User: The target is a bacterial DUF3224 domain-containing protein: MSTSATGQFDTISWDEHPFGEANGGSKLARATVTNVFRGDIEGRGTLEYLMVYHDDESATFIGLEQVVGRLADREGSFVLQHSGTYRDSVATGTWTVVPGSGTGDLSGLTGEGSFEARHGQPATYTLRLTLD

The starting antibody Fv, numbered sequentially along each chain, is: VH: DVQLQESGPSLVKPSQTLSLTCSVTGDTDNSYYLSWIRKFPGNRLEYMGYVKGLYLRRYNPSLKSRISITRDTSKNQYYLDLNSVTTEDTATYYCANEYFDYWGQGTLVTVSA VL: DIVLTQSPATLSVTPGNSVSLSCRASQSVEDNLHWYQQKSHESPRLLIKYASERNSGIPSRFSGSGSGTDFTLSINSVETEDFGMYFCQQVFEEPFTFGGGTKLEIK

Predicted complex (target, then binder):
Amino acid sequence: MSTSATGQFDTISWDEHPFGEANGGSKLARATVTNVFRGDIEGRGTLEYLMVYHDDESATFIGLEQVVGRLADREGSFVLQHSGTYRDSVATGTWTVVPGSGTGDLSGLTGEGSFEARHGQPATYTLRLTLD
Amino acid sequence: DVQLQESGPSLVKPSQTLSLTCSVTGDTDNSYYLSWIRKFPGNRLEYMGYVKGLYLRRYNPSLKSRISITRDTSKNQYYLDLNSVTTEDTATYYCANEYFDYWGQGTLVTVSA
Amino acid sequence: DIVLTQSPATLSVTPGNSVSLSCRASQSVEDNLHWYQQKSHESPRLLIKYASERNSGIPSRFSGSGSGTDFTLSINSVETEDFGMYFCQQVFEEPFTFGGGTKLEIK
């Protein structure tokens, strides 16, 4: 069964620490982030990002986010793998539901999606999801 | 709740650097973003720029060569430096959070010879 | 930069009457428009976020509407504490510009 989920999320905490400097003077950092999901997903995400900050005021990031909550009438948790960029005050990223990460009524959940976050706004997301 | 408070000198001479501090209290985990905004005489508001996370900084292009916004997470403080000021930089300076629902009380800085 | 034009510049009203304040953007900002109240010697107070969402703690007599380029802040039955300056701000594209303001004053 395939379905689409759309909505928004807000970041409610962001705890960031440097861990290195890359070639060309780029900075490396990790962040622990908490997000609140609204829309077709209602819940809370706990996200660990690894980031590279580039000299041109952009960034590249990857992460894993455990989302705990509800998708429509199904309750449980799942993990999103993040990959994306921040440029010109816009974050864009792609998501993959980590296979085998679903729990409860979300057991067997898979999917792919994306998000966009303009500076100072809640992020918007779209996911194409499949439950076996 | 979050509280923000600006501090710094109230008088700066032309050609000097204006330096202000924004102190954030009441928030133990949410010191990842801060904006600076100023209000000129005559009620014109100008968005100056922000810092987000450790290294992301964006500045209003009108201020690009003169402005620096930085943070010190150990003190939960953010800093505004504006170089080479003129009398046209006389304004009330505010700091605000990412969603603009928390603002400091503002600090008036007069640039005068 | 996106220019926000607020009108009227000054609006005189008798307490108890209702008013509408206009903000027009030089290009579409979708719903990325905030409204603020600023009284003398105070910092800006966020009233409406994203064109129509009332901020926490804001009285229901304040409402916002519009999208794209045309936005309205409505105040039903103005109270004496409502007099002061009102500003719009777009948060669509940097720099996040403000309108020139509308002064709401007692008639």

Advisor: The structures and binding effects that follow, however plausible, are computed rather than measured.

User: What does heavy Y50E + R57T do?

Advisor: Heavy Tyr50 hydrogen-bonds to target Tyr86 and Ser89 and rests against His119, while heavy Arg57 grazes target Glu57. The pair is predicted to be neutral, so the starting design remains the parent. Glu50 only brushes Ser89 and His119, and Thr57 stays marginal, suggesting that the tyrosine's bonds are dispensable here.

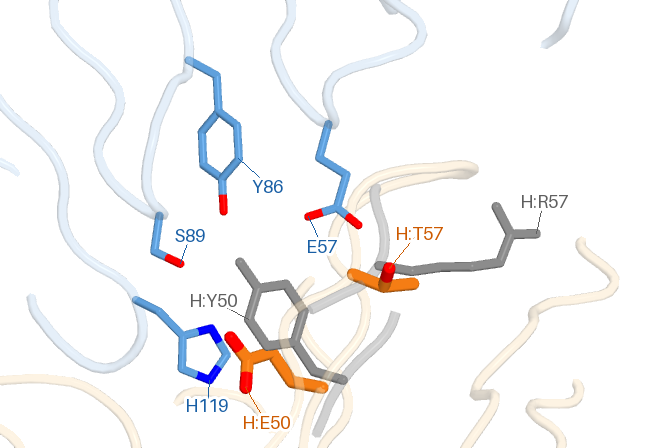
Heavy Y50E + R57T near target Glu57, Tyr86, Ser89 and His119, with old side chains gray, new ones orange and target residues blue. Throughout, dashed lines are the polar contacts of just the one model drawn; some don't hold up in repeat predictions, and the text doesn't count them.

User: And heavy Y99N + light E94H?

Advisor: Heavy Tyr99 bonds to the backbone of target Thr11 and lies against Gly120, and light Glu94 bonds to target Ser89. Computed binding is about the same, and the parent stays. Both hydrogen bonds vanish, perhaps offset by new contacts of heavy Leu56 with target Ser58 and heavy Phe100 with target His119.

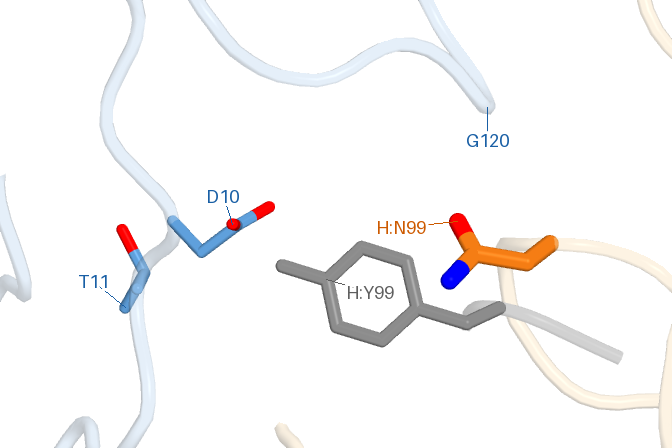
Heavy Y99N beside target Asp10, Thr11 and Gly120.

User: What about heavy Y50G + Y55W?

Advisor: Heavy Tyr50 engages target Tyr86, Ser89 and His119, and heavy Tyr55 leans on target Lys27 and Tyr53. This variant ranks far lower, with no reliable placement on the target. Glycine may leave a cavity, or tryptophan may crowd its neighbors.

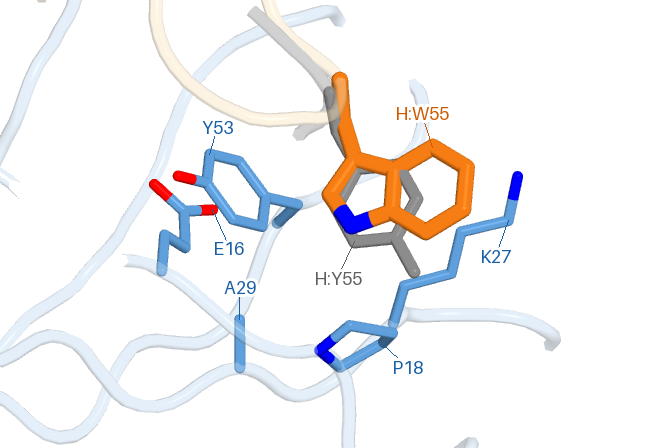
Heavy Y55W among target Glu16, Pro18, Lys27, Ala29 and Tyr53.

User: How does heavy Y99K + light E94Q fare?

Advisor: The old residues hydrogen-bond to target Thr11 and Ser89, respectively. Computed binding goes down sharply, and the docking is too uncertain to explain why. Both positions tolerated change earlier, so the particular replacements probably matter more than the lost bonds.

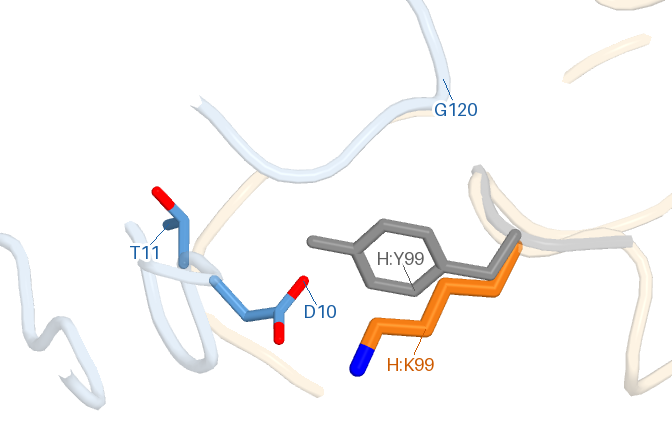
Heavy Y99K, overlaid on the parent's pose, with target Asp10, Thr11 and Gly120.

User: What happens with light N32Y?

Advisor: Light Asn32, in CDR-L1, hydrogen-bonds to target Gln121. The substitution is predicted to boost binding greatly, and this variant becomes the parent. Tyr32 lies against Gln121, and light Phe96 gains contact with target Gly120, although heavy Arg58 loses its salt bridge to target Glu57. A broad ring probably covers the glutamine better than a small amide does.

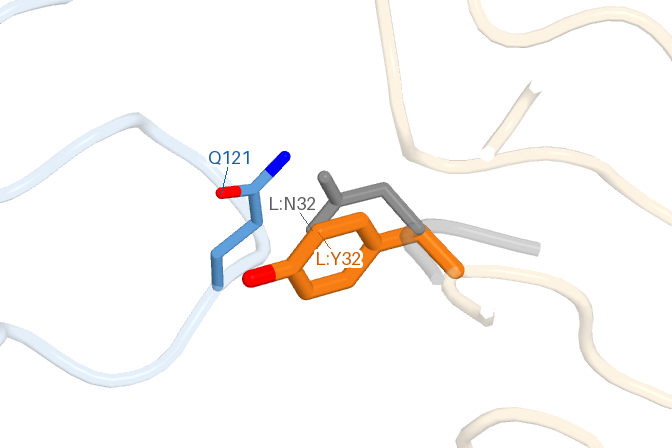
Light N32Y next to target Gln121.

User: And heavy Y33S + Y99K?

Advisor: In the new parent, heavy Tyr33 rests on target His119, while heavy Tyr99 only skims target Asp10, Thr11, Gly120 and Gln121. The variant ranks far lower and has no dependable bound structure. Both variants containing Lys99 behave this way, which casts suspicion on it without isolating it.

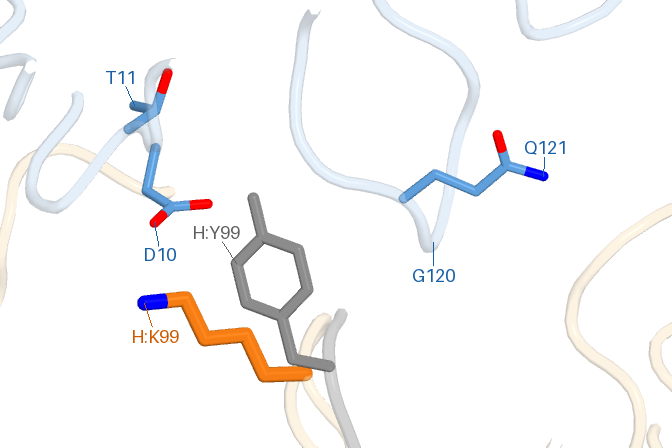
Heavy Y99K, overlaid on the parent's pose, with target Asp10, Thr11, Gly120 and Gln121.

User: What does light Y50D do?

Advisor: Light Tyr50, in CDR-L2, bonds to the backbone of target Gly120 and covers Pro122. The substitution is predicted to be deleterious. Asp50 bonds to target Gln121 instead, and light Val91 loses its backbone bond to that residue. A short carboxylate seems a poor substitute for a ring against proline.

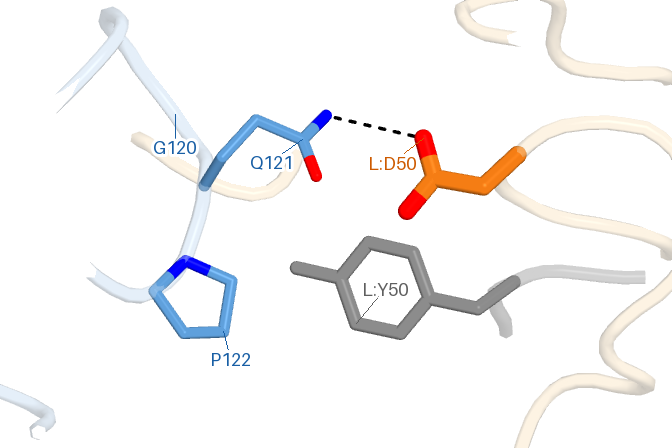
Light Y50D beside target Gly120, Gln121 and Pro122.

User: What about heavy E98F + light E94H?

Advisor: Heavy Glu98, in CDR-H3, scarcely reaches target Arg118, His119 and Gly120, and light Glu94 bonds to target Ser89. Computed binding goes down. Phe98 settles against His119 and Gly120, but the Ser89 bond disappears, as does one between heavy Tyr47 and His119. These polar losses may outweigh the added packing.

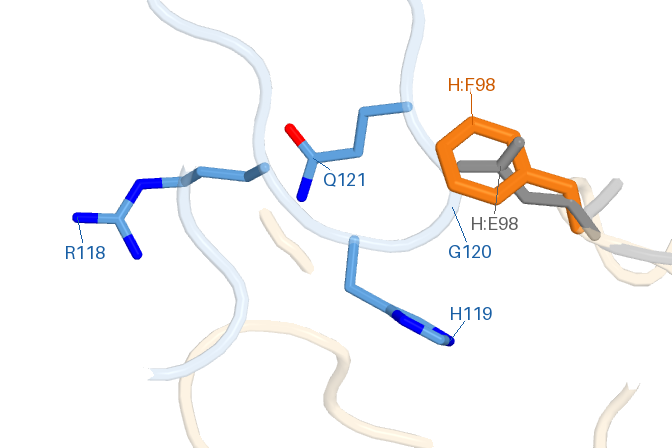
Heavy E98F with target Arg118 through Gln121.

User: How about heavy Y99V + light Y32R?

Advisor: Heavy Tyr99 touches the target only lightly, while light Tyr32 covers target Gln121. The pair is predicted to diminish binding greatly. Val99 makes no lasting contact, whereas Arg32 both presses against Gln121 and bonds to it. Losing the light-chain ring is a plausible cause, though valine may contribute.

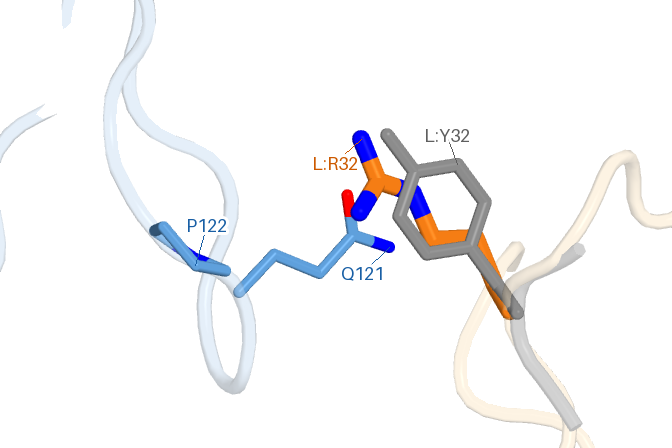
Light Y32R near target Gln121 and Pro122.

User: And heavy S35Y + light F96L?

Advisor: Heavy Ser35 grazes target His119, and light Phe96 sits against both His119 and Gly120. This variant ranks lower. Tyr35 contacts and bonds to His119, Leu96 loses Gly120, and light Glu94 switches its bond from target Ser89 to His119. Extra bonds to the histidine apparently fail to repay the lost contacts.

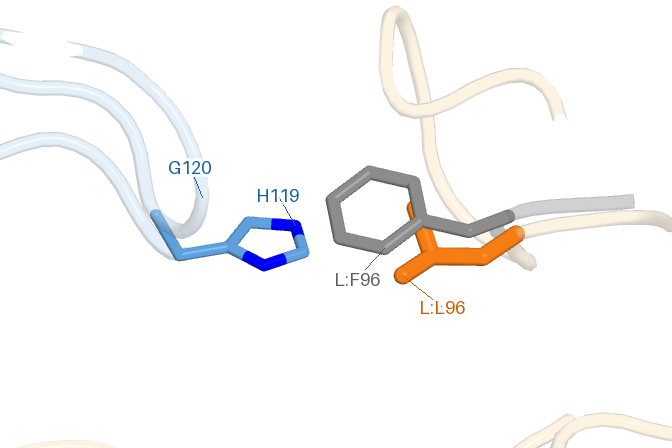
Light F96L beside target His119 and Gly120.

User: What happens with heavy N30Y + light Y32L?

Advisor: Heavy Asn30 hydrogen-bonds to target Asp15, and light Tyr32 rests on target Gln121. Computed binding goes down. Tyr30 trades the bond for contact with target Ile12, while Leu32 still meets Gln121. Either the missing bond or leucine's smaller surface could be responsible.

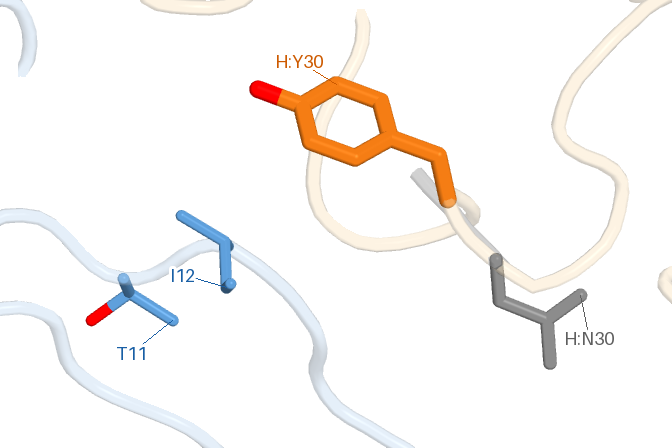
Heavy N30Y near target Thr11 and Ile12, with the parent overlaid on the variant's pose.

User: What about heavy R57N?

Advisor: Heavy Arg57 only brushes target Glu57. The substitution is predicted to be neutral and is not carried forward. Asn57 has no persistent target contact, consistent with a peripheral position that contributes little.

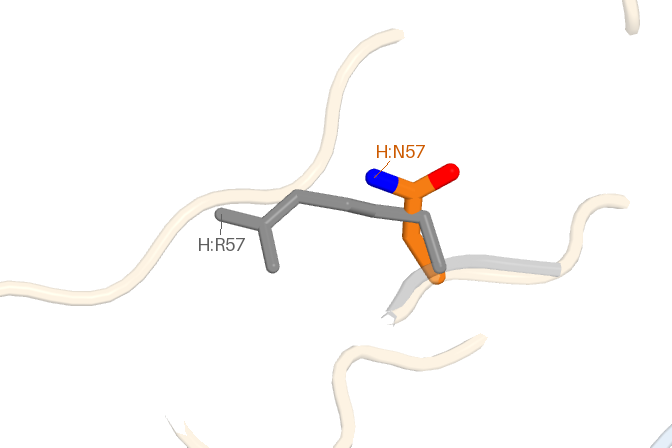
Heavy R57N, with no target residue close enough to draw.

User: How does heavy E98F + light V91E fare?

Advisor: Heavy Glu98 skims target Arg118 through Gly120, and the backbone of light Val91 bonds to target Gln121. The pair is predicted to be strongly deleterious. Phe98 meets Gly120, but Glu91 loses the bond and hardly engages the loop. A partly buried charge may be costly, although Phe98, present in both this and an earlier lower-ranking variant, is also suspect.

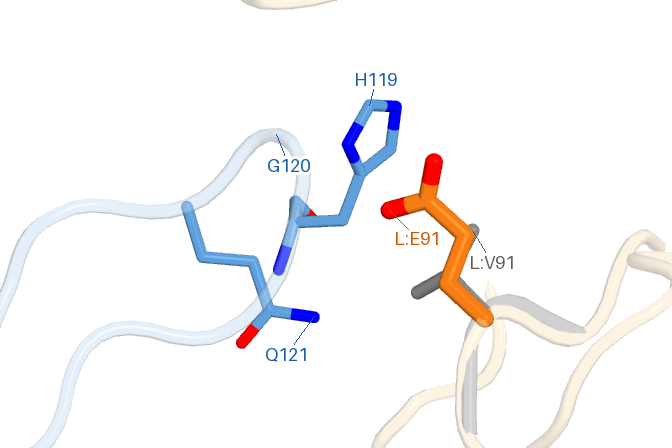
Light V91E near target His119, Gly120 and Gln121, with the parent overlaid on the variant's pose.

User: And heavy L56A + light Y32N?

Advisor: Heavy Leu56 nestles against target Tyr53 and Tyr86, and light Tyr32 against target Gln121. Computed binding goes down steeply. Ala56 still reaches both tyrosines, and Asn32 regains its original hydrogen bond. Reversing the beneficial N32Y could account for the drop, so alanine's effect remains unclear.

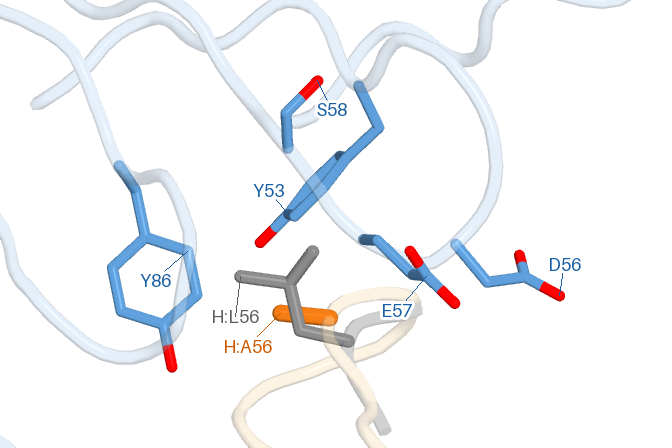
Heavy L56A among target Tyr53, Asp56, Glu57, Ser58 and Tyr86.

User: What does heavy Y33S + E98Y do?

Advisor: Heavy Tyr33 lies against target His119, which heavy Glu98 only grazes. The pair is predicted to be beneficial, and this variant becomes the parent. Ser33 largely withdraws, while Tyr98 takes over the contact with His119 and bonds to the backbone of target Arg118. Serine may make room for the incoming tyrosine, which offers a hydroxyl that phenylalanine lacks, but neither substitution is tested alone.

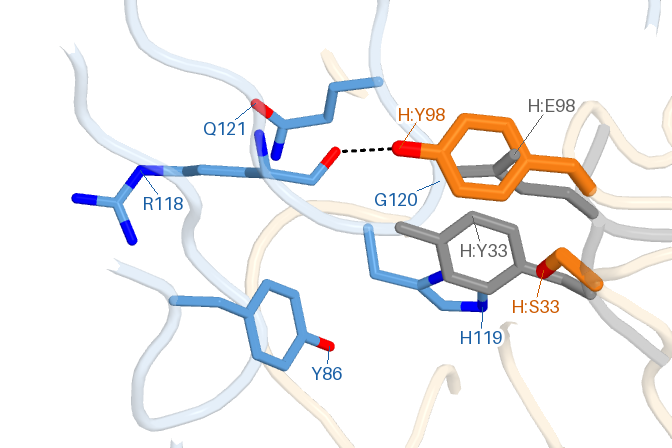
Heavy Y33S + E98Y with target Tyr86 and Arg118 through Gln121.

User: What about heavy Y50I + Y98T?

Advisor: Both heavy-chain tyrosines touch target His119, with Tyr50 also bonding to target Tyr86 and Ser89, and Tyr98 to the backbone of target Arg118. The variant ranks far lower. The antibody shifts, Ile50 scarcely reaches His119, and heavy Arg58 loses its salt bridge to target Asp88. Thr98 still contacts His119 and bonds to it through its backbone, but removing both rings probably leaves the histidine poorly enclosed.

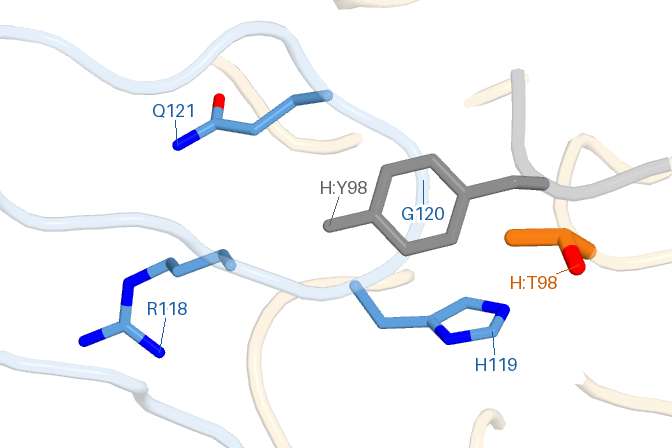
Heavy Y98T beside target Arg118 through Gln121.

User: And heavy S31P + R58K?

Advisor: Heavy Ser31 has no stable target contact, while heavy Arg58 forms a salt bridge with target Asp88 and a hydrogen bond with Ser89. Computed binding goes up, making this the parent. Pro31 brushes target Trp14, and Lys58 keeps only the Ser89 bond. Heavy Asn30 gains packing against target Asp15, and heavy Tyr98 bonds to the backbone of target Gly120 and Gln121. Proline may stiffen CDR-H1 in a useful shape, though its effect cannot be separated from lysine's.

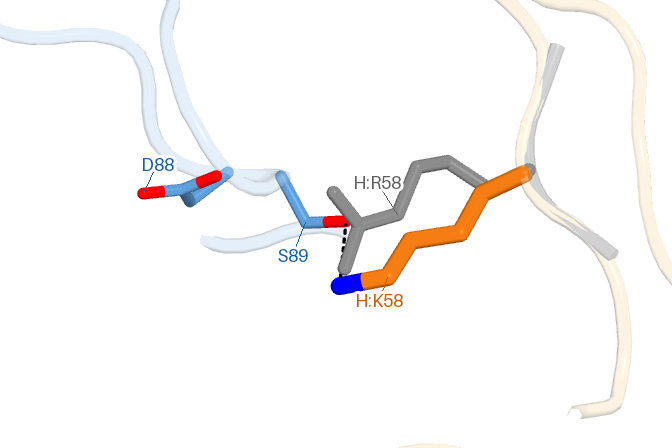
Heavy R58K near target Asp88 and Ser89.

User: Which design is best overall?

Advisor: The one carrying heavy S31P + Y33S + R58K + E98Y and light N32Y, which ranks far higher than the start and has a confidently predicted interface: VH: DVQLQESGPSLVKPSQTLSLTCSVTGDTDNPYSLSWIRKFPGNRLEYMGYVKGLYLRKYNPSLKSRISITRDTSKNQYYLDLNSVTTEDTATYYCANYYFDYWGQGTLVTVSA VL: DIVLTQSPATLSVTPGNSVSLSCRASQSVEDYLHWYQQKSHESPRLLIKYASERNSGIPSRFSGSGSGTDFTLSINSVETEDFGMYFCQQVFEEPFTFGGGTKLEIK

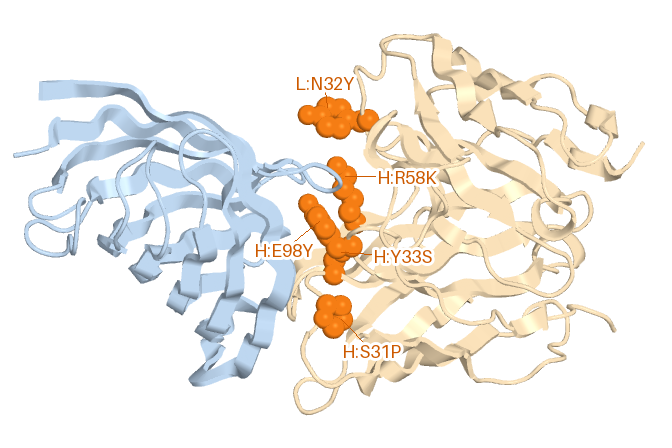
The final complex, with the target pale blue, the binder pale orange and side chains that differ from the start as orange spheres.

User: What does this target want from a binder?

Advisor: The predictions favor aromatic rings around the target loop from His119 to Pro122. Light Tyr32 on target Gln121 and light Tyr50 on target Pro122 have the clearest support, from single substitutions. Heavy Tyr98, paired with a small residue at heavy 33, joins heavy Tyr50 and light Phe96 around target His119. Hydrogen bonds complete this arrangement, from heavy Tyr98 to the loop's backbone and from the backbones of light Val91 and Phe92 to target Gln121.

On the target's strands, the modelled interface uses hydrophobic and aromatic side chains. Heavy Leu54 meets target Glu16 through Pro18, heavy Tyr55 and Leu56 cover target Lys27, Tyr53 and Tyr86, and heavy Tyr32 and Tyr99 cover target Asp10, Thr11 and Trp14. Target Ser89 takes polar partners: heavy Tyr50, heavy Lys58 and light Glu94.

The predictions argue against replacing the rings at light 32 and 50 with smaller or charged residues. From paired substitutions, and so less certainly, they also disfavor lysine at heavy 99, phenylalanine at heavy 98 alongside heavy Tyr33, glutamate at light 91, and removing the tyrosines at heavy 50 and 98 together. Salt bridges to target Glu57 and Asp88 appear optional, and a new hydrogen bond is not expected to make up for lost aromatic cover on the loop.